# Designing a minibinder against an HdeA/HdeB family chaperone

The target was an HdeA/HdeB family chaperone from an unclassified Rhizobium.

Target sequence: MRKAIATLGFGILMAVSTQSHAEVLDMSTLKCSDTANWSEDEAGLVMFWMHGYYGGKAEDTRVDFDAITAVAGKLSEACAANPEVGLMTALKSVVGE

Starting binder sequence: SSRRLSESQLRQIAEEGRGYVRARAAHRIRRARRQGDPEEVRRLIESFRDYIRRFMRAVDADAPLEDFDAFVASL

The predicted pose of the binder on its target:
């Protein structure tokens, strides 16, 4: 009677790609000068994020499309004057008035 | 020194922004329902839906990225 020595121990390597996350953008690192490379639609999306973020932290402010347009204009002016300032810092100064 | 935004970063911004705005919409809609104001509920739903869709155009208006009616139904 012949005993075959069965080799056990195939490690099943599950090739699980955990690289589902590209390098995460920290919005607080954006500067006013960064806006120079953005299209109007891209800048609009960043405005949308910032408005949602600050609206969620402050009192629930009704979203008015015309009010957002006025804020964007003021932000553009502030950023032109201070290109090295943080974008979110500039926004806070504009909306805090 | 100017920074460009990658397509994946734009999608991150869109997803996070949608989350923040949806949280505010849920708060406002639940409040209007508690106050028994169905016209305000309808107006809020329409206003937030239009707002989100308008700004999500930068990353394509996929149904998974903007399914506000399903979200409201879950409240």
């Amino acid at each position: 009677m012949r005993k075959a020595i069965a080799t056990l121990g195939f490690g099943i390597l599950m090739a699980v790609s955990t690289q589902s996350h590209a390098e995460v953008l920290d919005m607080s690192t954006l500067k006013c000068s960064d806006t120079a490379n953005w299209s109007e639609d891209e800048a609009g999306l960043v405005m949308f994020w910032m408005h949602g973020y600050y609206g969620g932290k402050a009192e629930d402010t009704r979203v008015d499309f015309d009010a957002i347009t006025a804020v964007a204009g003021k932000l553009s002016e502030a950023c032109a004057a201070n290109p090295e300032v943080g974008l979110m810092t500039a926004l806070k100064s504009v909306v805090g008035e | 020194s100017s920074r460009r935004l990658s397509e994946s970063q734009l999608r991150q911004i869109a997803e996070e922004g949608r989350g923040y705005v949806r949280a505010r919409a849920a708060h406002r809609i639940r409040r209007a329902r508690r106050q028994g104001d169905p016209e305000e509920v309808r107006r809020l739903i329409e206003s937030f839906r239009d707002y989100i869709r308008r700004f999500m155009r930068a990353v394509d208006a996929d149904a998974p990225l903007e399914d506000f009616d399903a979200f409201v139904a879950s409240l």

All structures and binding effects described here were predicted from modelled interfaces, and none was measured.

## Round 1: R3L + Y51W

R3L + Y51W was predicted to render the binder far less potent than the starting design, the first incumbent. The binder's R3, in the N-terminal loop, had hydrogen-bonded to target T29 and packed against L30 and D34. Its Y51, in helix 2, had lain against target F48, V63 and I68 and hydrogen-bonded to H51. Leucine has no polar tip and tryptophan needs more room than tyrosine, but the variant could not be placed reliably on the target, so either cause remained conjecture.

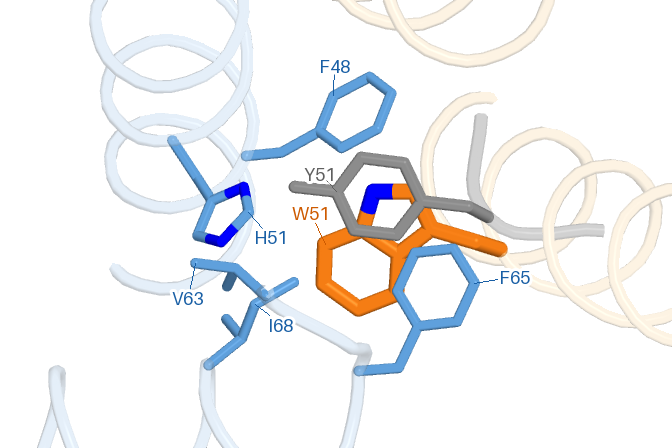
Y51W is shown beside target F48, H51, V63, F65 and I68, with the old side chain gray, the new one orange and target residues blue. These views use one predicted model apiece and draw its polar contacts as dashes; the discussion ignores those that don't recur across predictions.

## Round 2: G17Y + R28Y

The G17Y + R28Y edits severely compromised predicted affinity. Both sites lay in binder helix 1, where G17 had only grazed target F48 and W49, and R28 had only grazed T61 and R62. No dependable binding arrangement emerged. A tyrosine may not have fitted where glycine faced the target's aromatic rings, although the edits were not tested separately.

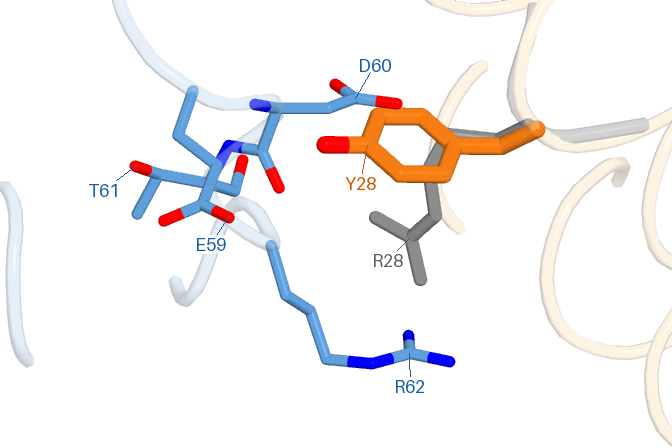
R28Y, laid onto the earlier design's pose, is shown with target E59, D60, T61 and R62.

## Round 3: R3F + R28Q

Once R3F + R28Q was introduced, the modelled interaction weakened. The binder's F3 packed against target L30, D34 and W38, but lacked the arginine's hydrogen bond to T29 and the backbone bonds to D34 and W38. Binder Q28 settled against target T61, while A14 and M56 lost their packing on target L45 and F48, respectively. Aromatic packing may have been a poor substitute for the loop's hydrogen bonds.

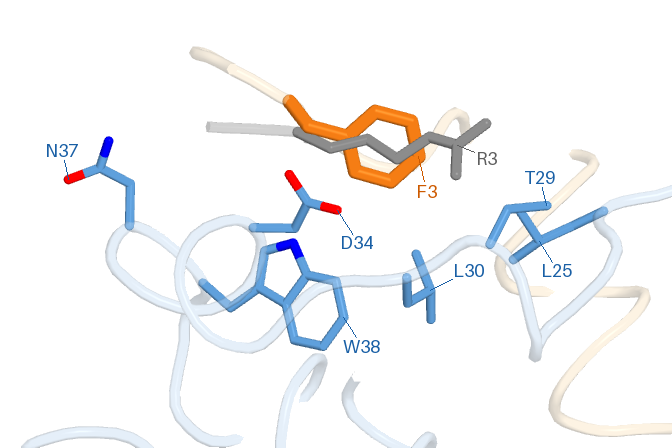
R3F is shown with target L25, T29, L30, D34, N37 and W38.

## Round 4: L5Q + E16Y

Relative to the incumbent, L5Q + E16Y left the binder much less potent in the predictions. The binder's loop residue L5 had rested on target W38, and E16 in helix 1 had hydrogen-bonded to target W49. Glutamine put a polar group at a hydrophobic contact, and tyrosine removed a carboxylate suited to an indole NH. Either could have mattered, but the model gave no trustworthy pose in which to check.

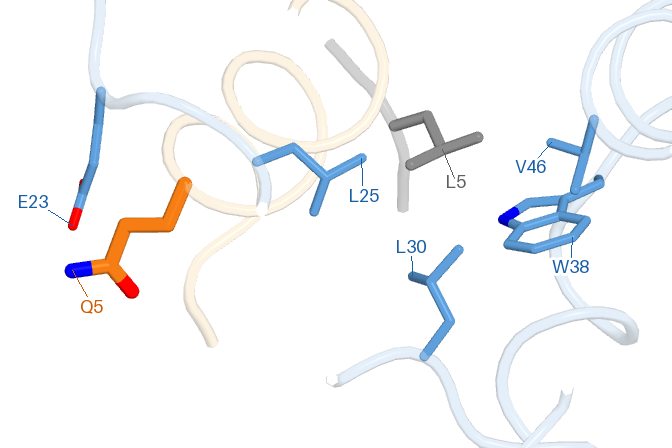
L5Q, laid onto the earlier design's pose, is shown with target E23, L25, L30, W38 and V46.

## Round 5: Q9V + M56V

The Q9V + M56V pair sharply reduced computed affinity. Binder Q9, in helix 1, had packed against target L25, and M56, in the loop after helix 2, against target F48. The variant's position on the target was too uncertain to assign new contacts. Valine, short and branched near the backbone, may have lacked the reach of the flexible side chains it replaced.

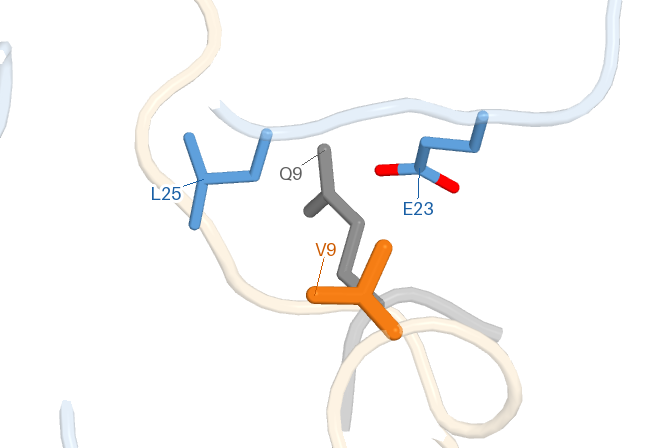
Q9V is shown with target E23 and L25.

## Round 6: I13L

With I13L in place, the predicted interaction became weaker. The binder's I13, in helix 1, had nestled among target L25, M27, L45, V46 and W49. Leucine kept these contacts except for L45, and a new contact between binder L5 and target L25 did not compensate. Because the two residues are isomers, this single edit suggested that the hydrophobic patch was sensitive to side-chain shape.

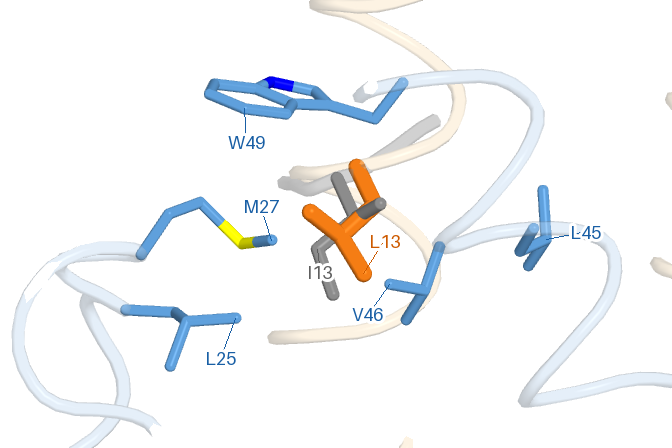
I13L is shown with target L25, M27, L45, V46 and W49.

## Round 7: R28G

R28G was predicted to make the binder more potent, and the variant became the incumbent. Arginine had made only glancing contact with target T61 and R62, and glycine scarcely met T61. The gains appeared at neighbouring binder residues: H27 packed against target T61, while R24 reached G56 and hydrogen-bonded to the backbone of R62. Binder Y51 lost contact with target I68. Removing a long, positive side chain near the target's R62 may have let helix 1 sit more closely against that loop.

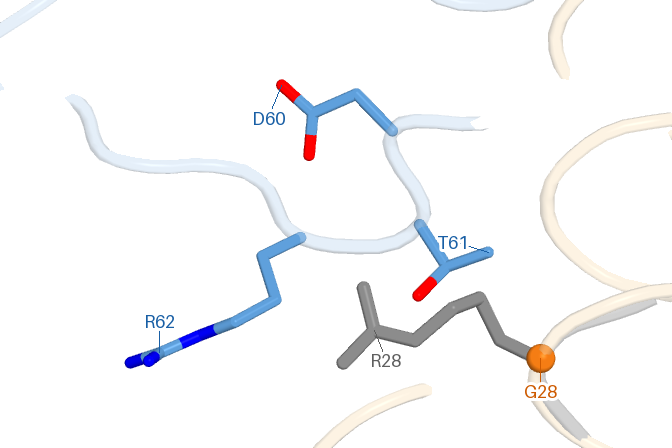
R28G is shown with target D60, T61 and R62.

## Round 8: S47A + F48M

The S47A + F48M edits, both in binder helix 2, greatly lowered predicted affinity. The binder's F48 had packed against target T61 and V63, whereas methionine made no persistent contact. Position 47 remained peripheral as alanine. Binder F55 also lost its packing on target F65 and its backbone hydrogen bond with L45. The rigid ring at position 48 may have braced helix 2, though S47A could have contributed.

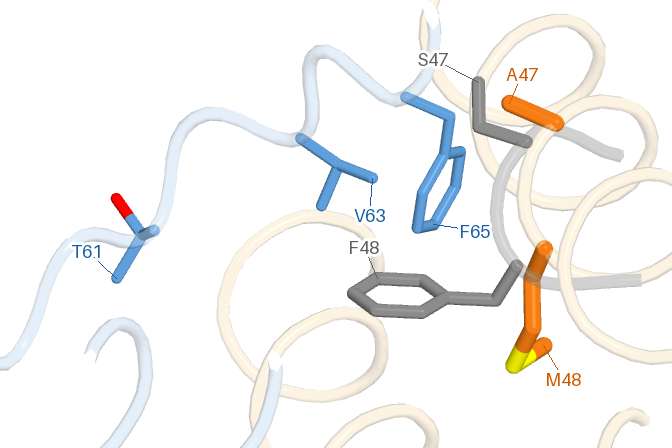
F48M and S47A are shown with target T61, V63 and F65.

## Round 9: Y20L + R54W

After Y20L + R54W was introduced, the computed interaction weakened substantially. Both new binder residues kept the old partners: L20 in helix 1 lay against target W49, G52 and Y53, and W54 in helix 2 against F65. Binder F55, however, lost target F65, I68 and its backbone bond with L45, despite gains elsewhere. Leucine may have covered the flat surface over target G52 less well than tyrosine, or tryptophan may have displaced the neighbouring F55.

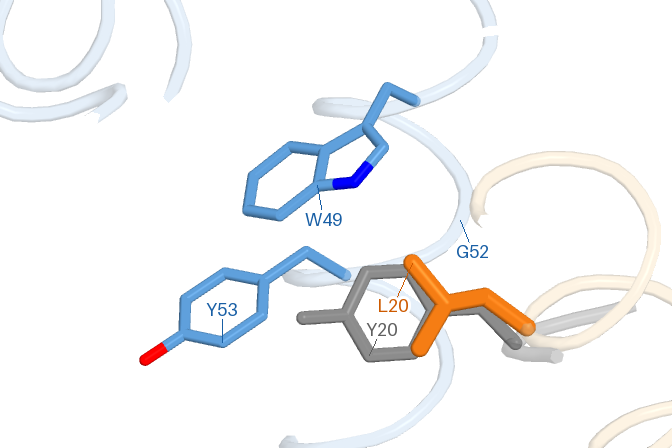
Y20L is shown with target W49, G52 and Y53.

## Round 10: L10K + R24N

L10K + R24N rendered the binder more potent in the predictions, and both helix 1 edits were carried forward. Binder K10 retained leucine's packing against target E42 and L45 and added a salt bridge with E42. Lysine suited this mixed site, having a hydrocarbon stem and a charged tip. Binder R24 had packed on target G55 and G56 and bonded to the backbone of D60 and R62; the shorter N24 bonded instead to the backbone of G52 and G56. Glycines leave their backbone accessible to a small amide. The benefit could not be divided between the edits.

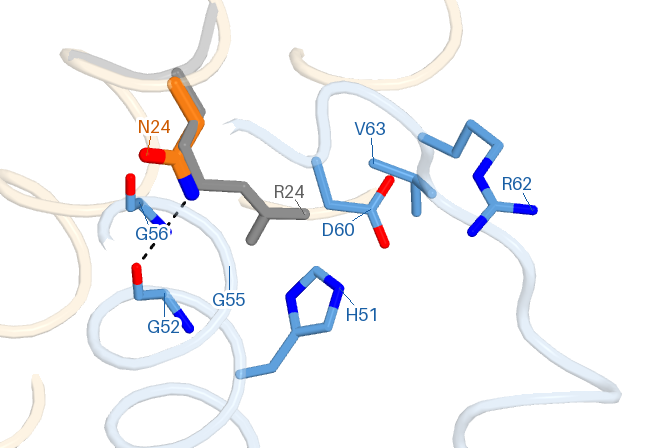
R24N is shown with target H51, G52, G55, G56, D60, R62 and V63.

## Round 11: Y51I + I52L

The Y51I + I52L edits compromised modelled affinity. Binder I51 still packed against target F48, V63, F65 and I68, but lost both the packing and the hydrogen bond that tyrosine had made with target H51. Binder L52 touched target F48 as isoleucine had, while binder V59 lost target L45. Isoleucine at 51 may have fitted the site less well, but the neighbouring edit could also have been responsible.

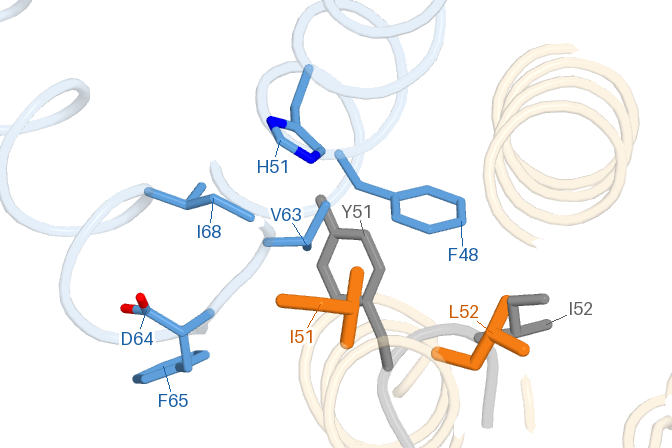
Y51I and I52L are shown with target F48, H51, V63, D64, F65 and I68.

## Round 12: Y20F

Once Y20F was made, the predicted interaction weakened. Phenylalanine packed against target W49, G52 and Y53 just as tyrosine had. Elsewhere, binder N24 lost its hydrogen bond to the backbone of target G56, and binder Y51 gained one to the backbone of target F48. The tyrosine hydroxyl thus appeared to matter, although it had no identified bonding partner and the contacts did not explain why.

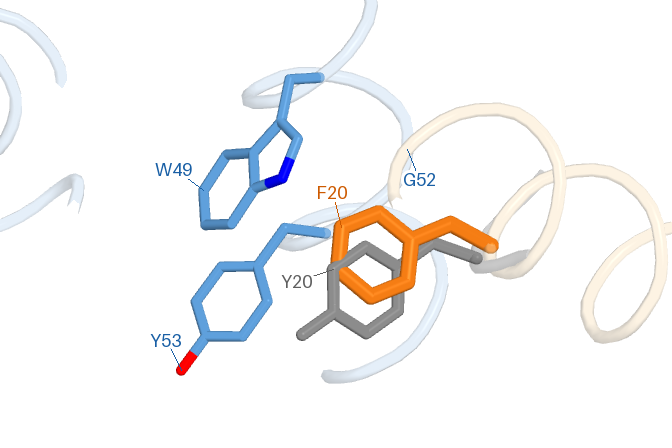
Y20F is shown with target W49, G52 and Y53.

## Round 13: R11E + Y51L

R11E + Y51L was predicted to leave the binder more potent than the incumbent, which it replaced. Position 11, in binder helix 1, had no lasting target contact before or after. Binder L51 gave up the hydrogen bond to target H51 and the contact with I68, but packed against F48, H51, V63 and F65. Binder S47 and D50 gained packing on target V63 and F65, respectively, and F55 recovered its backbone bond with target L45. Leucine may have seated helix 2 better while, unlike isoleucine, still reaching target H51. An indirect effect of R11E could not be excluded.

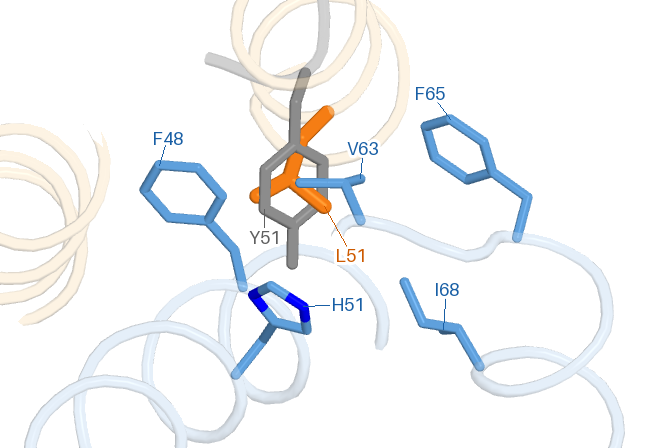
Y51L is shown with target F48, H51, V63, F65 and I68.

## Round 14: R3M + N24Y

The R3M + N24Y edits cut predicted affinity steeply. Binder M3 touched only target N37, abandoning the arginine's packing on L25, L30 and D34 and its hydrogen bonds to T29, D34 and W38. Binder Y24 spread across target H51, G55, G56, D60 and T61 and bonded to the D60 backbone, but lost asparagine's bonds to G52 and G56. As in round 3, the loss of the loop's anchoring bonds was a plausible cause, though not an isolated one.

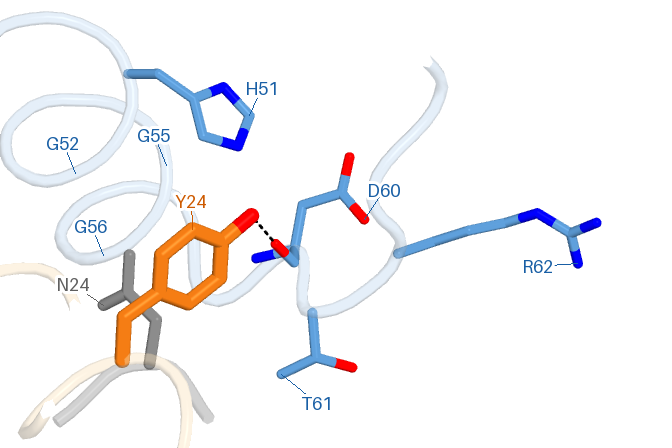
N24Y is shown with target H51, G52, G55, G56, D60, T61 and R62.

## Round 15: I13L + S47T

When I13L + S47T was introduced, the modelled interaction weakened greatly. This time binder L13 kept target L45 but lost V46, while binder T47 packed on target V63 as serine had. The binder's N-terminal loop also rearranged: R3 lost target T29 and L30, and R4 formed a salt bridge with target E42. Leucine again covered the hydrophobic patch incompletely, but the larger penalty could have reflected S47T or the changed incumbent.

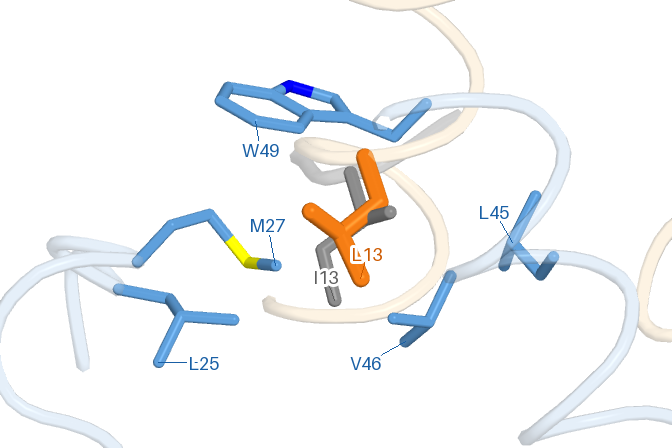
I13L is shown with target L25, M27, L45, V46 and W49.

## Round 16: Y20R + L44I

Compared with the incumbent, Y20R + L44I was expected to make the binder much less potent. Binder R20 still lay against target W49, G52 and Y53, but binder N24 again lost its bond to target G56. Position 44, in helix 2, merely shifted from brushing target T61 to brushing R62, and binder R43 came close to the like-charged R62. Repulsion there and a poorer fit at position 20 may both have contributed.

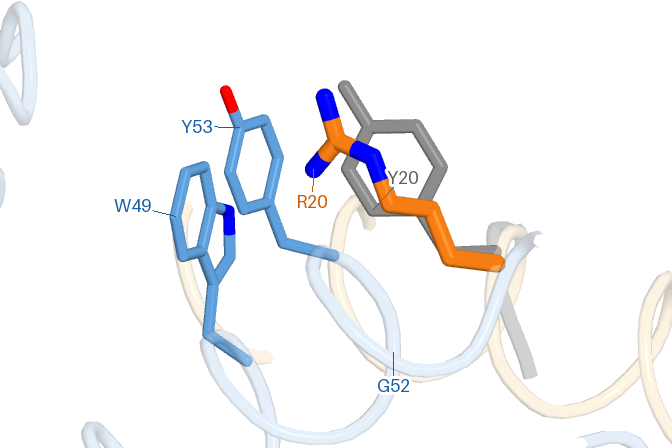
Y20R is shown with target W49, G52 and Y53.

## The final design and the target's preferences

The best design was that of round 13, carrying L10K + R11E + R24N + R28G + Y51L. It was predicted to bind far better than the starting design, with a confidently modelled interface.

Final binder sequence: SSRRLSESQKEQIAEEGRGYVRANAAHGIRRARRQGDPEEVRRLIESFRDLIRRFMRAVDADAPLEDFDAFVASL

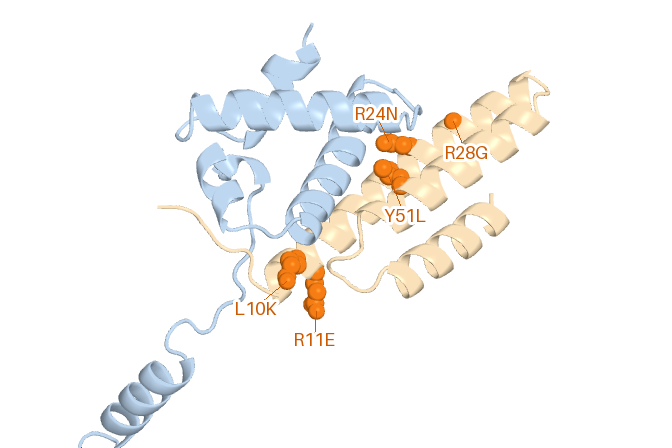
The final complex is shown with the target pale blue, the binder pale orange and the side chains that differ from the start as orange spheres.

The predictions favored a closely fitted hydrophobic centre. In binder helix 1, this meant isoleucine at 13 against target L25, M27, L45, V46 and W49, and tyrosine at 20 across W49, G52 and Y53. In helix 2, it meant phenylalanine at 48 against target T61 and V63, and leucine at 51 alongside the unedited F55, together covering target F48 and F65.

Around this centre, the predictions favored polar groups matched to particular partners: binder R3 at target T29 and D34, K10 at E42, and N24 at the backbone of G52 and G56. Glycine was preferred at binder position 28, beside the target's T61 loop.

Only positions 13, 20 and 28 were tested alone, so the other preferences were less certain. With that caveat, the predictions argued against hydrophobic replacements for binder R3, bulky rings at 17, 24 or 28, and the loss of the ring at 48. They also disfavored the seemingly conservative I13L and Y20F, even though these kept most or all of the original contacts.